Engineer: The target is a putative bacterial lactoylglutathione lyase, and the binder is an 89-residue minibinder.

Target sequence: MKVTDIAFACYPVTDLRRARRFYEGVLGLKESRFFGEGDKGFVEYDLGSNTLGIGNGAPDWKPSPGGGSVGLEVEDFNAAIASLKQHKCPFRLEPLETPACHMAIISDPDGNSIIIHRRKC

Starting binder: SEEERFFDILKRKAGSIDRQLYLIGRAVFAASKLTGLPIGLDELAQFALDTYLEYKRTGDYARALEEAAKKHPNENIHSLAAYLRMFFP

The two are predicted to dock like this:
Amino acid sequence: MKVTDIAFACYPVTDLRRARRFYEGVLGLKESRFFGEGDKGFVEYDLGSNTLGIGNGAPDWKPSPGGGSVGLEVEDFNAAIASLKQHKCPFRLEPLETPACHMAIISDPDGNSIIIHRRKC
Amino acid sequence: SEEERFFDILKRKAGSIDRQLYLIGRAVFAASKLTGLPIGLDELAQFALDTYLEYKRTGDYARALEEAAKKHPNENIHSLAAYLRMFFP
């Protein structure tokens, strides 16, 4: 078996309309594909060569603050943090500088953890 | 505060805190609090200093975390180093 790529990453959400307001309105992601009807389905956001998805539709697929996290690379870390604070987005980790990066950890409306990241090199 | 006490201990161990040691100390302390790993402040500060010294030698933060962790038999330090390493693949 030879794995060749990470095809996509995805989060479970409980309220698709609320989640879309966050991912599209707060994070500024643009829908690339939608599967479903009304308030139930799966939304894809293409980000360069990668895809982030969110969805509600599998009964055993539930949000978890202790679950997996995606690192979202942002163009301007300070601008991203200012926007997140303006939208009153909850921080699990306040903005932090390390020798290798700037980072923060936020929560989506369902408690999924998202890493906001900017590499220094 | 606990963070102030951590940095007081770190300053005693290092003599002075430059920007690189400050950034490393902040990252190590923040990760300790986020993970809830039980590590005493003295050992945590020593790990931060060990990481700084390796980083000064090589310029490689990921390797510095790994090498510093080897100096500590505490499994919670090993877990903390692995957690920090995740943020820059």

What is the site like?

Analyst: It is a largely nonpolar patch of target strands, including Leu96, Glu97, Thr98, Met103, Ile105, Ile115 and His117, with Leu93, Pro99, Ala100 and Lys120 in loops. All structures and outcomes here are model predictions, untested by experiment.

Engineer: Each step alters the baseline, the best binder so far. Binder Tyr61, in helix 4, rests on target Pro99. Does Y61N compromise predicted binding?

Analyst: Yes, it does in the model. Asn61 only grazes target Pro99 and Ala100, and binder Ile24 and Tyr55 lose Pro99, though Leu23 picks it up. A small polar amide probably covers proline less well than an aromatic ring.

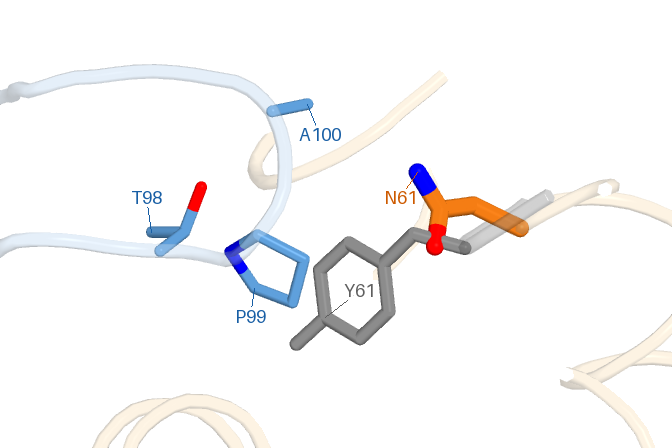
Y61N near target Thr98, Pro99 and Ala100, with the old side chain gray, the new one orange and target residues blue. Throughout, dashed lines are the polar contacts of just the one model drawn; the text follows the consensus of the predictions, so the two can differ.

Engineer: Binder Ala30, in helix 2, sits against target Leu96. Would A30L strengthen the grip?

Analyst: No, the predicted grip weakens. No reliable pose emerges, so I can only infer that leucine is too bulky for the gap.

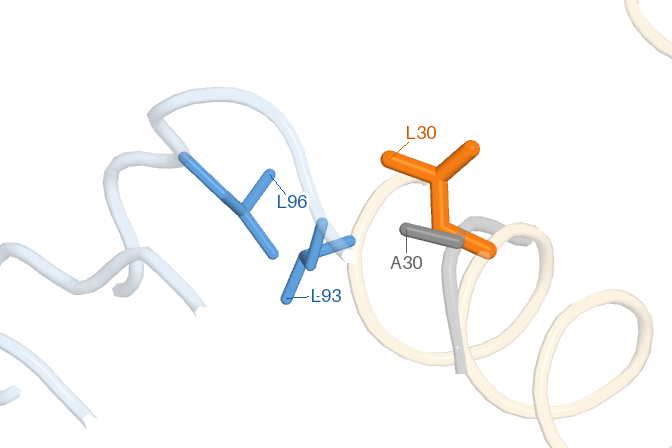
A30L beside target Leu93 and Leu96.

Engineer: Binder Tyr83, in helix 5, just brushes target Ile105. Could Y83Q weaken the interaction?

Analyst: Unlikely; predicted binding stays similar. Gln83 has no lasting target contact, and other contacts shift both ways. The ring apparently contributes little, and the baseline stands.

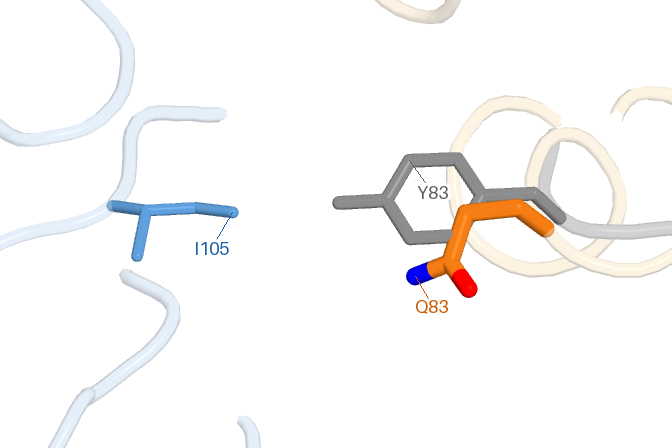
Y83Q near target Ile105.

Engineer: Binder Leu23, in helix 2, lies against target Glu97. If I order L23F, should I expect better or worse binding than the baseline?

Analyst: Much worse; predicted binding drops sharply, and the model cannot place the binder with confidence. The rigid ring may not fit where leucine does.

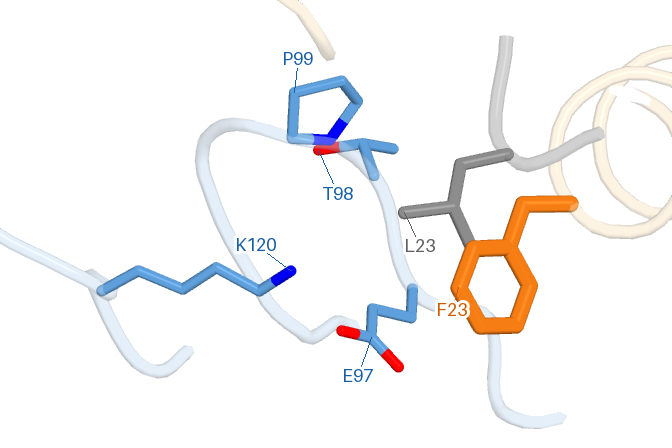
L23F with target Glu97, Thr98, Pro99 and Lys120.

Engineer: Next come L23K, A27Q and F87L together. Binder Leu23 touches target Glu97, and Ala27, also in helix 2, touches Thr98. Binder Phe87, in helix 5, covers target Met103, Ile105 and Ile115 and makes a backbone hydrogen bond to His117. Does the set compromise binding?

Analyst: Yes, severely, by prediction, leaving no dependable pose. Lysine could in principle pair with target Glu97, but three packing residues change at once, so I cannot assign blame.

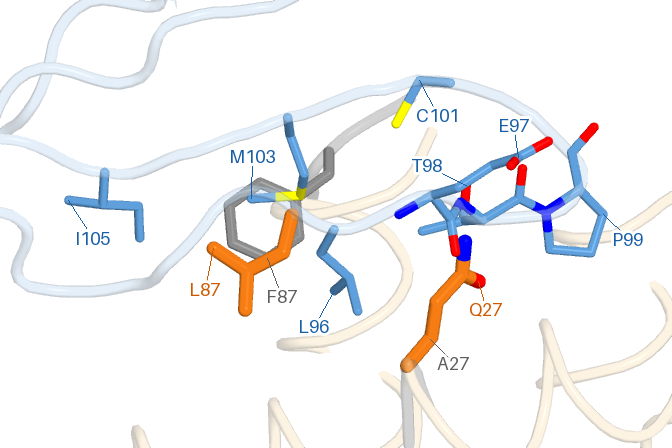
F87L and A27Q laid onto the earlier design's pose, near target Leu96, Thr98, Met103 and Ile105.

Engineer: Would L23D, Y61M and F87L tighten the grip? The old residues meet target Glu97, Pro99 and the patch around Met103, respectively.

Analyst: No, the modelled grip is far weaker and the placement uncertain. Aspartate might repel target Glu97, and two aromatic rings disappear, but these effects cannot be separated.

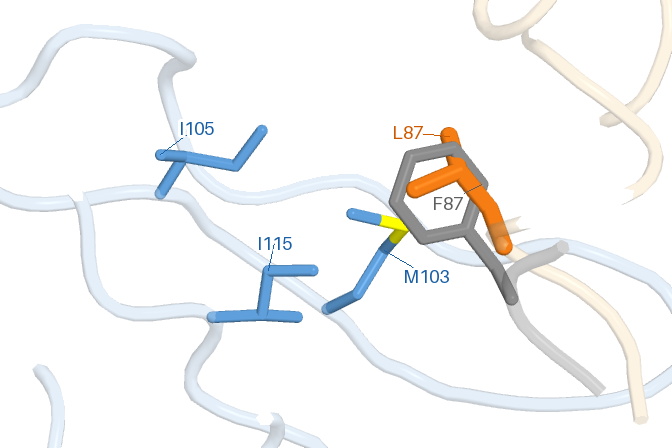
F87L with target Met103, Ile105 and Ile115.

Engineer: Could A27L alone weaken the interaction, given binder Ala27's contact with target Thr98?

Analyst: Yes, it likely weakens it greatly, and no convincing pose appears. Alanine's small methyl probably lets helix 2 lie close to the target strand, where leucine would push it away.

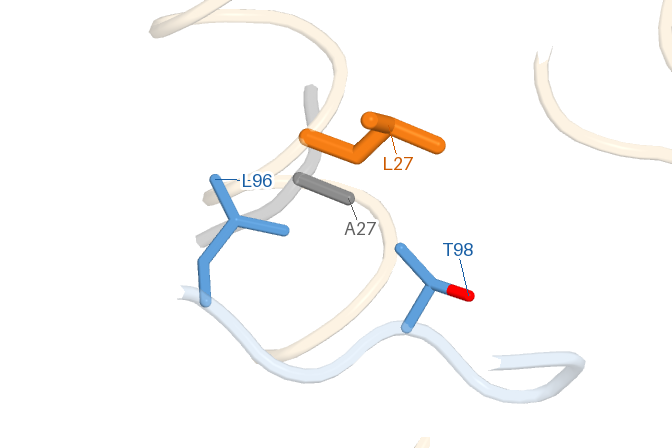
A27L beside target Leu96 and Thr98.

Engineer: I'm considering L23E, replacing the binder leucine against target Glu97. Better or worse than the baseline?

Analyst: Worse; predicted binding drops. Glu23 contacts target Glu97 and Thr98 and forms a salt bridge with Lys120, but its negative charge sits close to Glu97's. That repulsion may outweigh the bridge. Binder Ala30 also loses target Leu96, while Phe88 gains Met103.

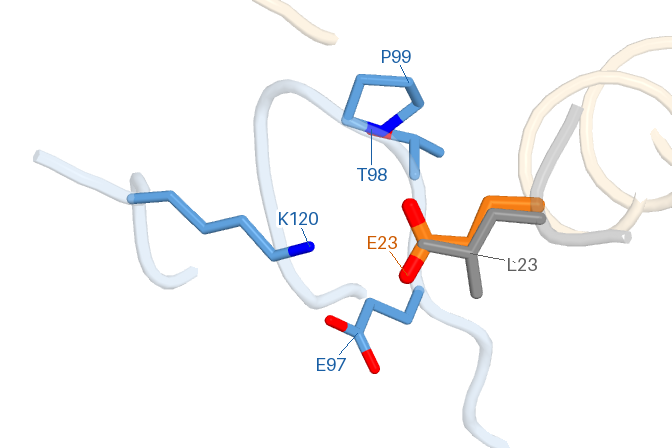
L23E with target Glu97, Thr98, Pro99 and Lys120.

Engineer: Binder Ser79, in helix 5, has no regular contact with the target. Does S79A compromise binding?

Analyst: No, it matches the baseline in the prediction. Alanine suits helices, but it doesn't engage the target either, and the swap is not kept.

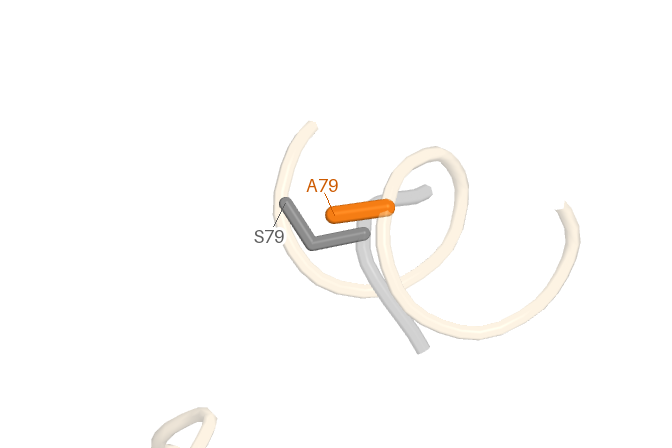
S79A, with no target residue close enough to draw.

Engineer: Would L23E, A27I and F87V improve the hold? The originals touch target Glu97, Thr98 and the Met103 patch.

Analyst: No, the computed hold is much weaker, with no trustworthy pose. L23E is already unfavorable alone, and the other swaps may add crowding at 27 and a gap at 87.

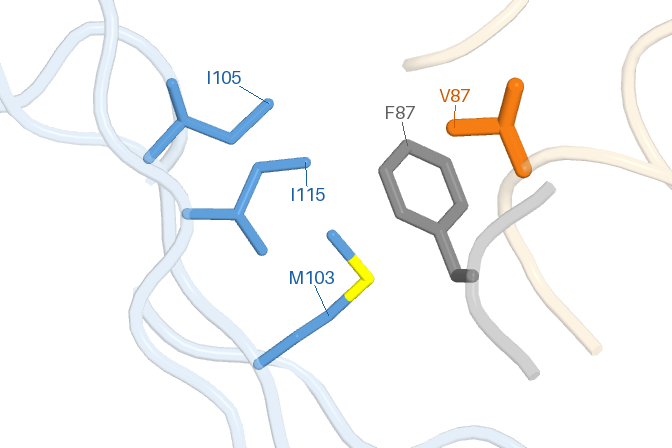
F87V with target Met103, Ile105 and Ile115.

Engineer: Could Y61M, Y83R and F87Y weaken the interaction? Binder Tyr61 meets target Pro99, Tyr83 skims Ile105, and Phe87 covers the Met103 patch.

Analyst: Yes, they likely weaken it, and the pose is unresolved. Losing the ring at 61 or adding polar groups near nonpolar target residues could each matter.

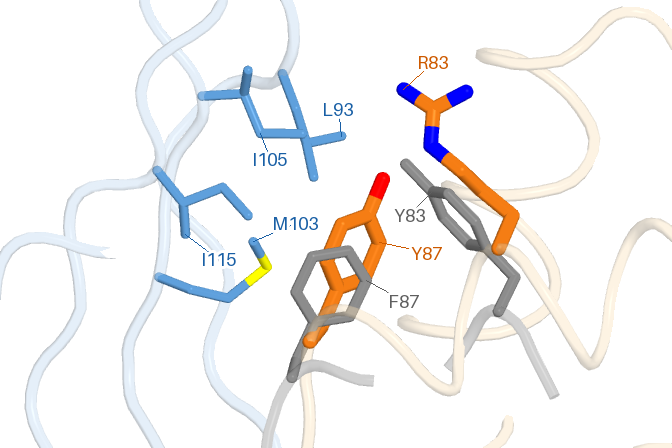
F87Y and Y83R near target Leu93, Met103, Ile105 and Ile115.

Engineer: Suppose I order just A27I, changing the binder alanine on target Thr98. Better or worse?

Analyst: Worse, the model says, again without a settled pose. Both leucine and isoleucine are disfavored here, which suggests too little room.

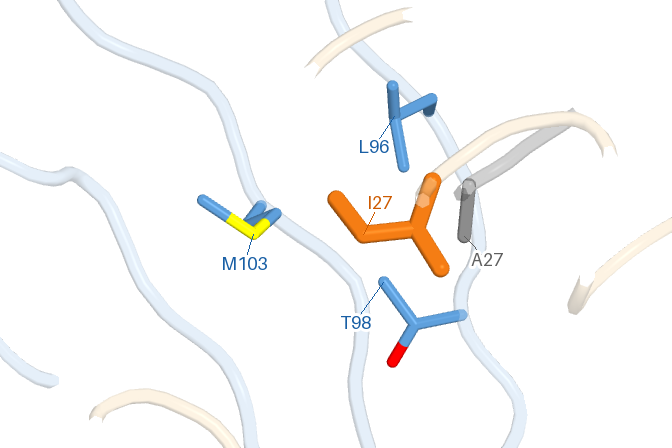
A27I with target Leu96, Thr98 and Met103.

Engineer: Does L23N, at the binder's packing contact with target Glu97, compromise binding?

Analyst: Yes, predicted binding falls and the pose is uncertain. Asparagine is neutral, so repulsion cannot explain every loss here. Leucine's shape and nonpolar surface together seem to matter.

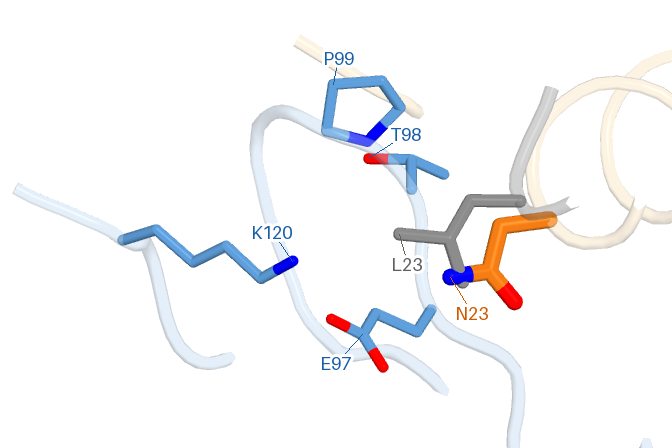
L23N with target Glu97, Thr98, Pro99 and Lys120.

Engineer: Binder Phe87 spans target Met103, Ile105 and Ile115. Would F87N strengthen the grip?

Analyst: No, it loosens the predicted grip. Asn87 scarcely reaches target Met103 and Ile115, and the hydrogen bond to His117 goes. Binder Phe88 moves from target Ala100 to Leu93 and Leu96. A short polar side chain probably leaves the hydrophobic patch poorly covered.

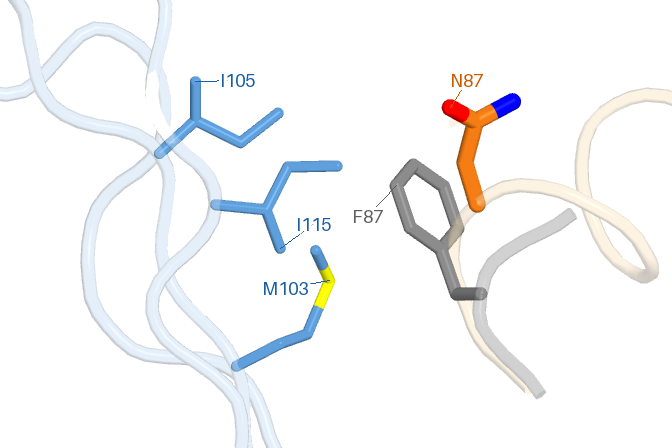
F87N with target Met103, Ile105 and Ile115.

Engineer: Could Y61F, at the binder ring resting on target Pro99, weaken the interaction?

Analyst: Unlikely; the prediction is that it strengthens it. Phe61 contacts both Pro99 and Ala100, and binder Arg26 gains target Leu96. Without the hydroxyl, the ring may settle better on this nonpolar loop. Y61F joins the baseline.

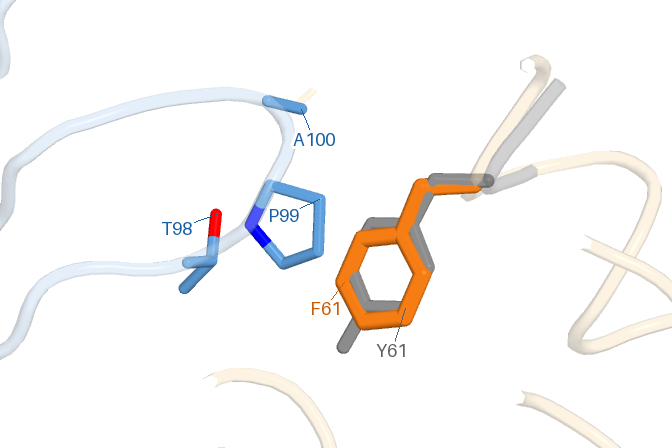
Y61F beside target Thr98, Pro99 and Ala100.

Engineer: Now P73K, R85K and P89Q. Binder Pro73 and Pro89 are in loops, Arg85 is in helix 5, and none consistently touches the target. Would this variant bind better or worse than the baseline?

Analyst: Far better; predicted binding improves greatly, and all three swaps carry forward. Neither lysine engages the target, but Gln89 rests on target Ala100 and makes a backbone hydrogen bond to His117. Binder Phe88 leaves Ala100 for target Leu93 and Leu96 and gains a backbone hydrogen bond to Thr98. Binder Phe87 gives up Met103 and its His117 bond.

Replacing proline frees the backbone, which may let the tail refit, though no swap is isolated to earn the credit.

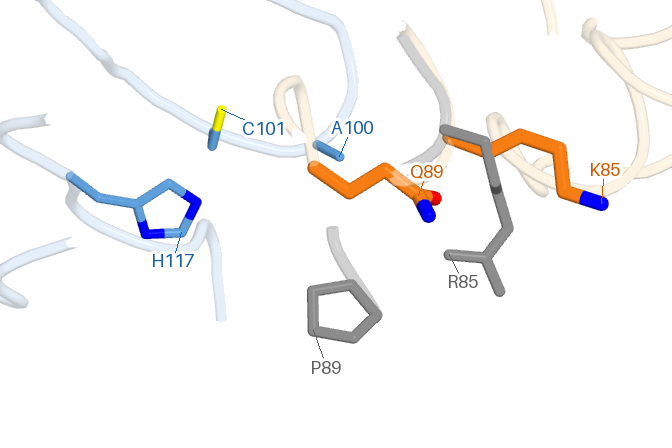
P89Q and R85K near target Ala100, Cys101 and His117, with the old binder laid onto the new pose.

Engineer: Binder Arg19, in helix 2, forms a salt bridge with target Glu97. Leu23 also touches Glu97, and Phe61 covers Pro99 and Ala100. Do R19N, L23F and F61Y compromise binding?

Analyst: Yes, heavily, in the prediction. Asn19 loses the bridge, Phe23 meets target Glu97 and Thr98, and Tyr61 meets Thr98 and Pro99. Binder Arg26 and Ala27 lose their packing, suggesting helix 2 is displaced. Phe23 and Tyr61 were each less favorable earlier, so the bridge's share is unclear.

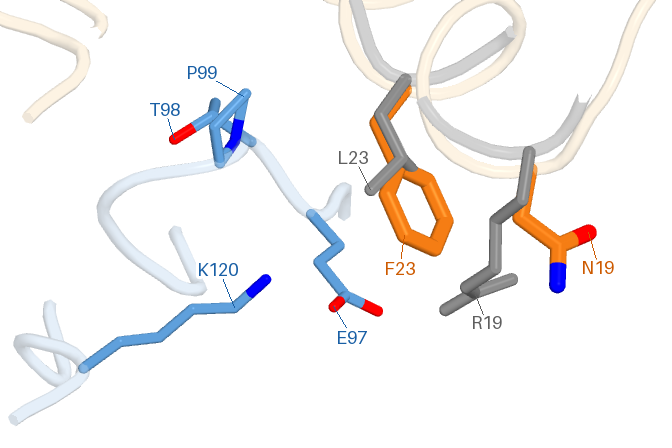
L23F and R19N with target Glu97, Thr98, Pro99 and Lys120.

Engineer: Binder Phe87 now packs only against target Ile115. Would F87I strengthen the grip?

Analyst: No, predicted binding stays roughly where it is. Ile87 keeps that contact, so a smaller hydrophobic side chain seems sufficient with this tail. The baseline retains Phe87.

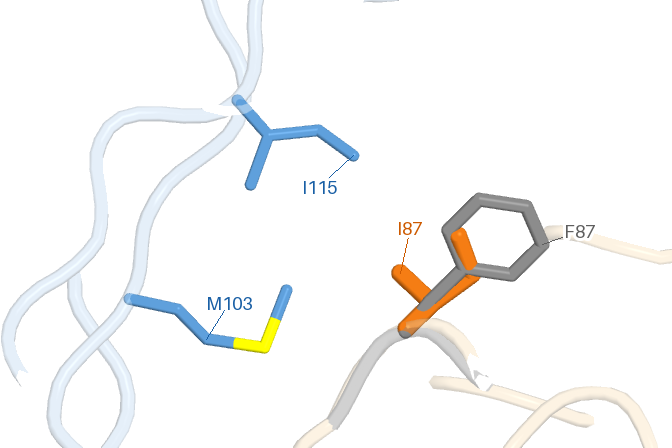
F87I with target Met103 and Ile115.

Engineer: Could R19H, L23Y and Q89S weaken the interaction? Binder Arg19 and Leu23 engage target Glu97, while Gln89 engages Ala100 and His117.

Analyst: Yes, they likely weaken it a great deal. His19 loses the salt bridge, although Tyr23 packs against and hydrogen-bonds to Glu97. Ser89 keeps the backbone bond to His117 but loses Ala100. Binder Arg26 and Ala27 again lose their packing, perhaps because of a ring at 23, though any of the swaps could contribute.

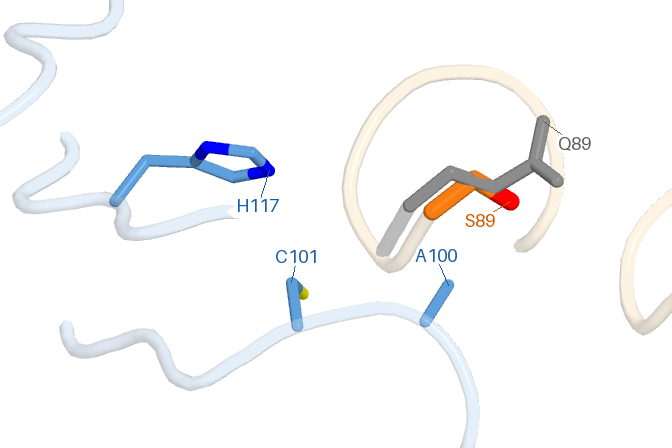
Q89S near target Ala100, Cys101 and His117.

Engineer: Which design comes out best?

Analyst: The one carrying Y61F, P73K, R85K and P89Q. It is predicted to bind far better than the start, with a confidently modelled interface.

Final binder: SEEERFFDILKRKAGSIDRQLYLIGRAVFAASKLTGLPIGLDELAQFALDTYLEYKRTGDFARALEEAAKKHKNENIHSLAAYLKMFFQ

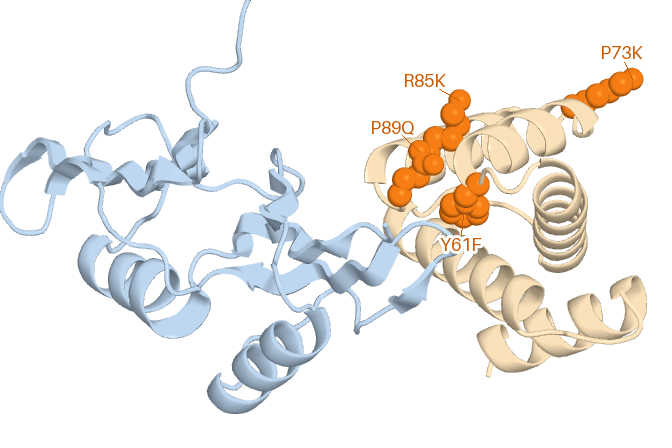
The final complex, with the target pale blue, the binder pale orange and side chains that differ from the start as orange spheres.

Engineer: What does this target want from a binder?

Analyst: The predictions favor a close-fitting helix 2, with Arg19 pairing with target Glu97, Leu23 beside it, Arg26 on Leu96, and small alanines at 27 and 30. They prefer phenylalanine at 61 over target Pro99 and Ala100, with binder Ile24 and Tyr55 also on Pro99.

Position 87 favors a hydrophobic side chain against target Ile115, phenylalanine or isoleucine in the final setting. In the favored tail, Phe88 covers target Leu93, Leu96, Thr98 and Met103, Gln89 meets Ala100, and their backbones bond to Thr98 and His117, respectively.

The predictions argue against bulk at binder positions 27 and 30, rings or acidic and other polar side chains at 23, and asparagine at 61 or 87.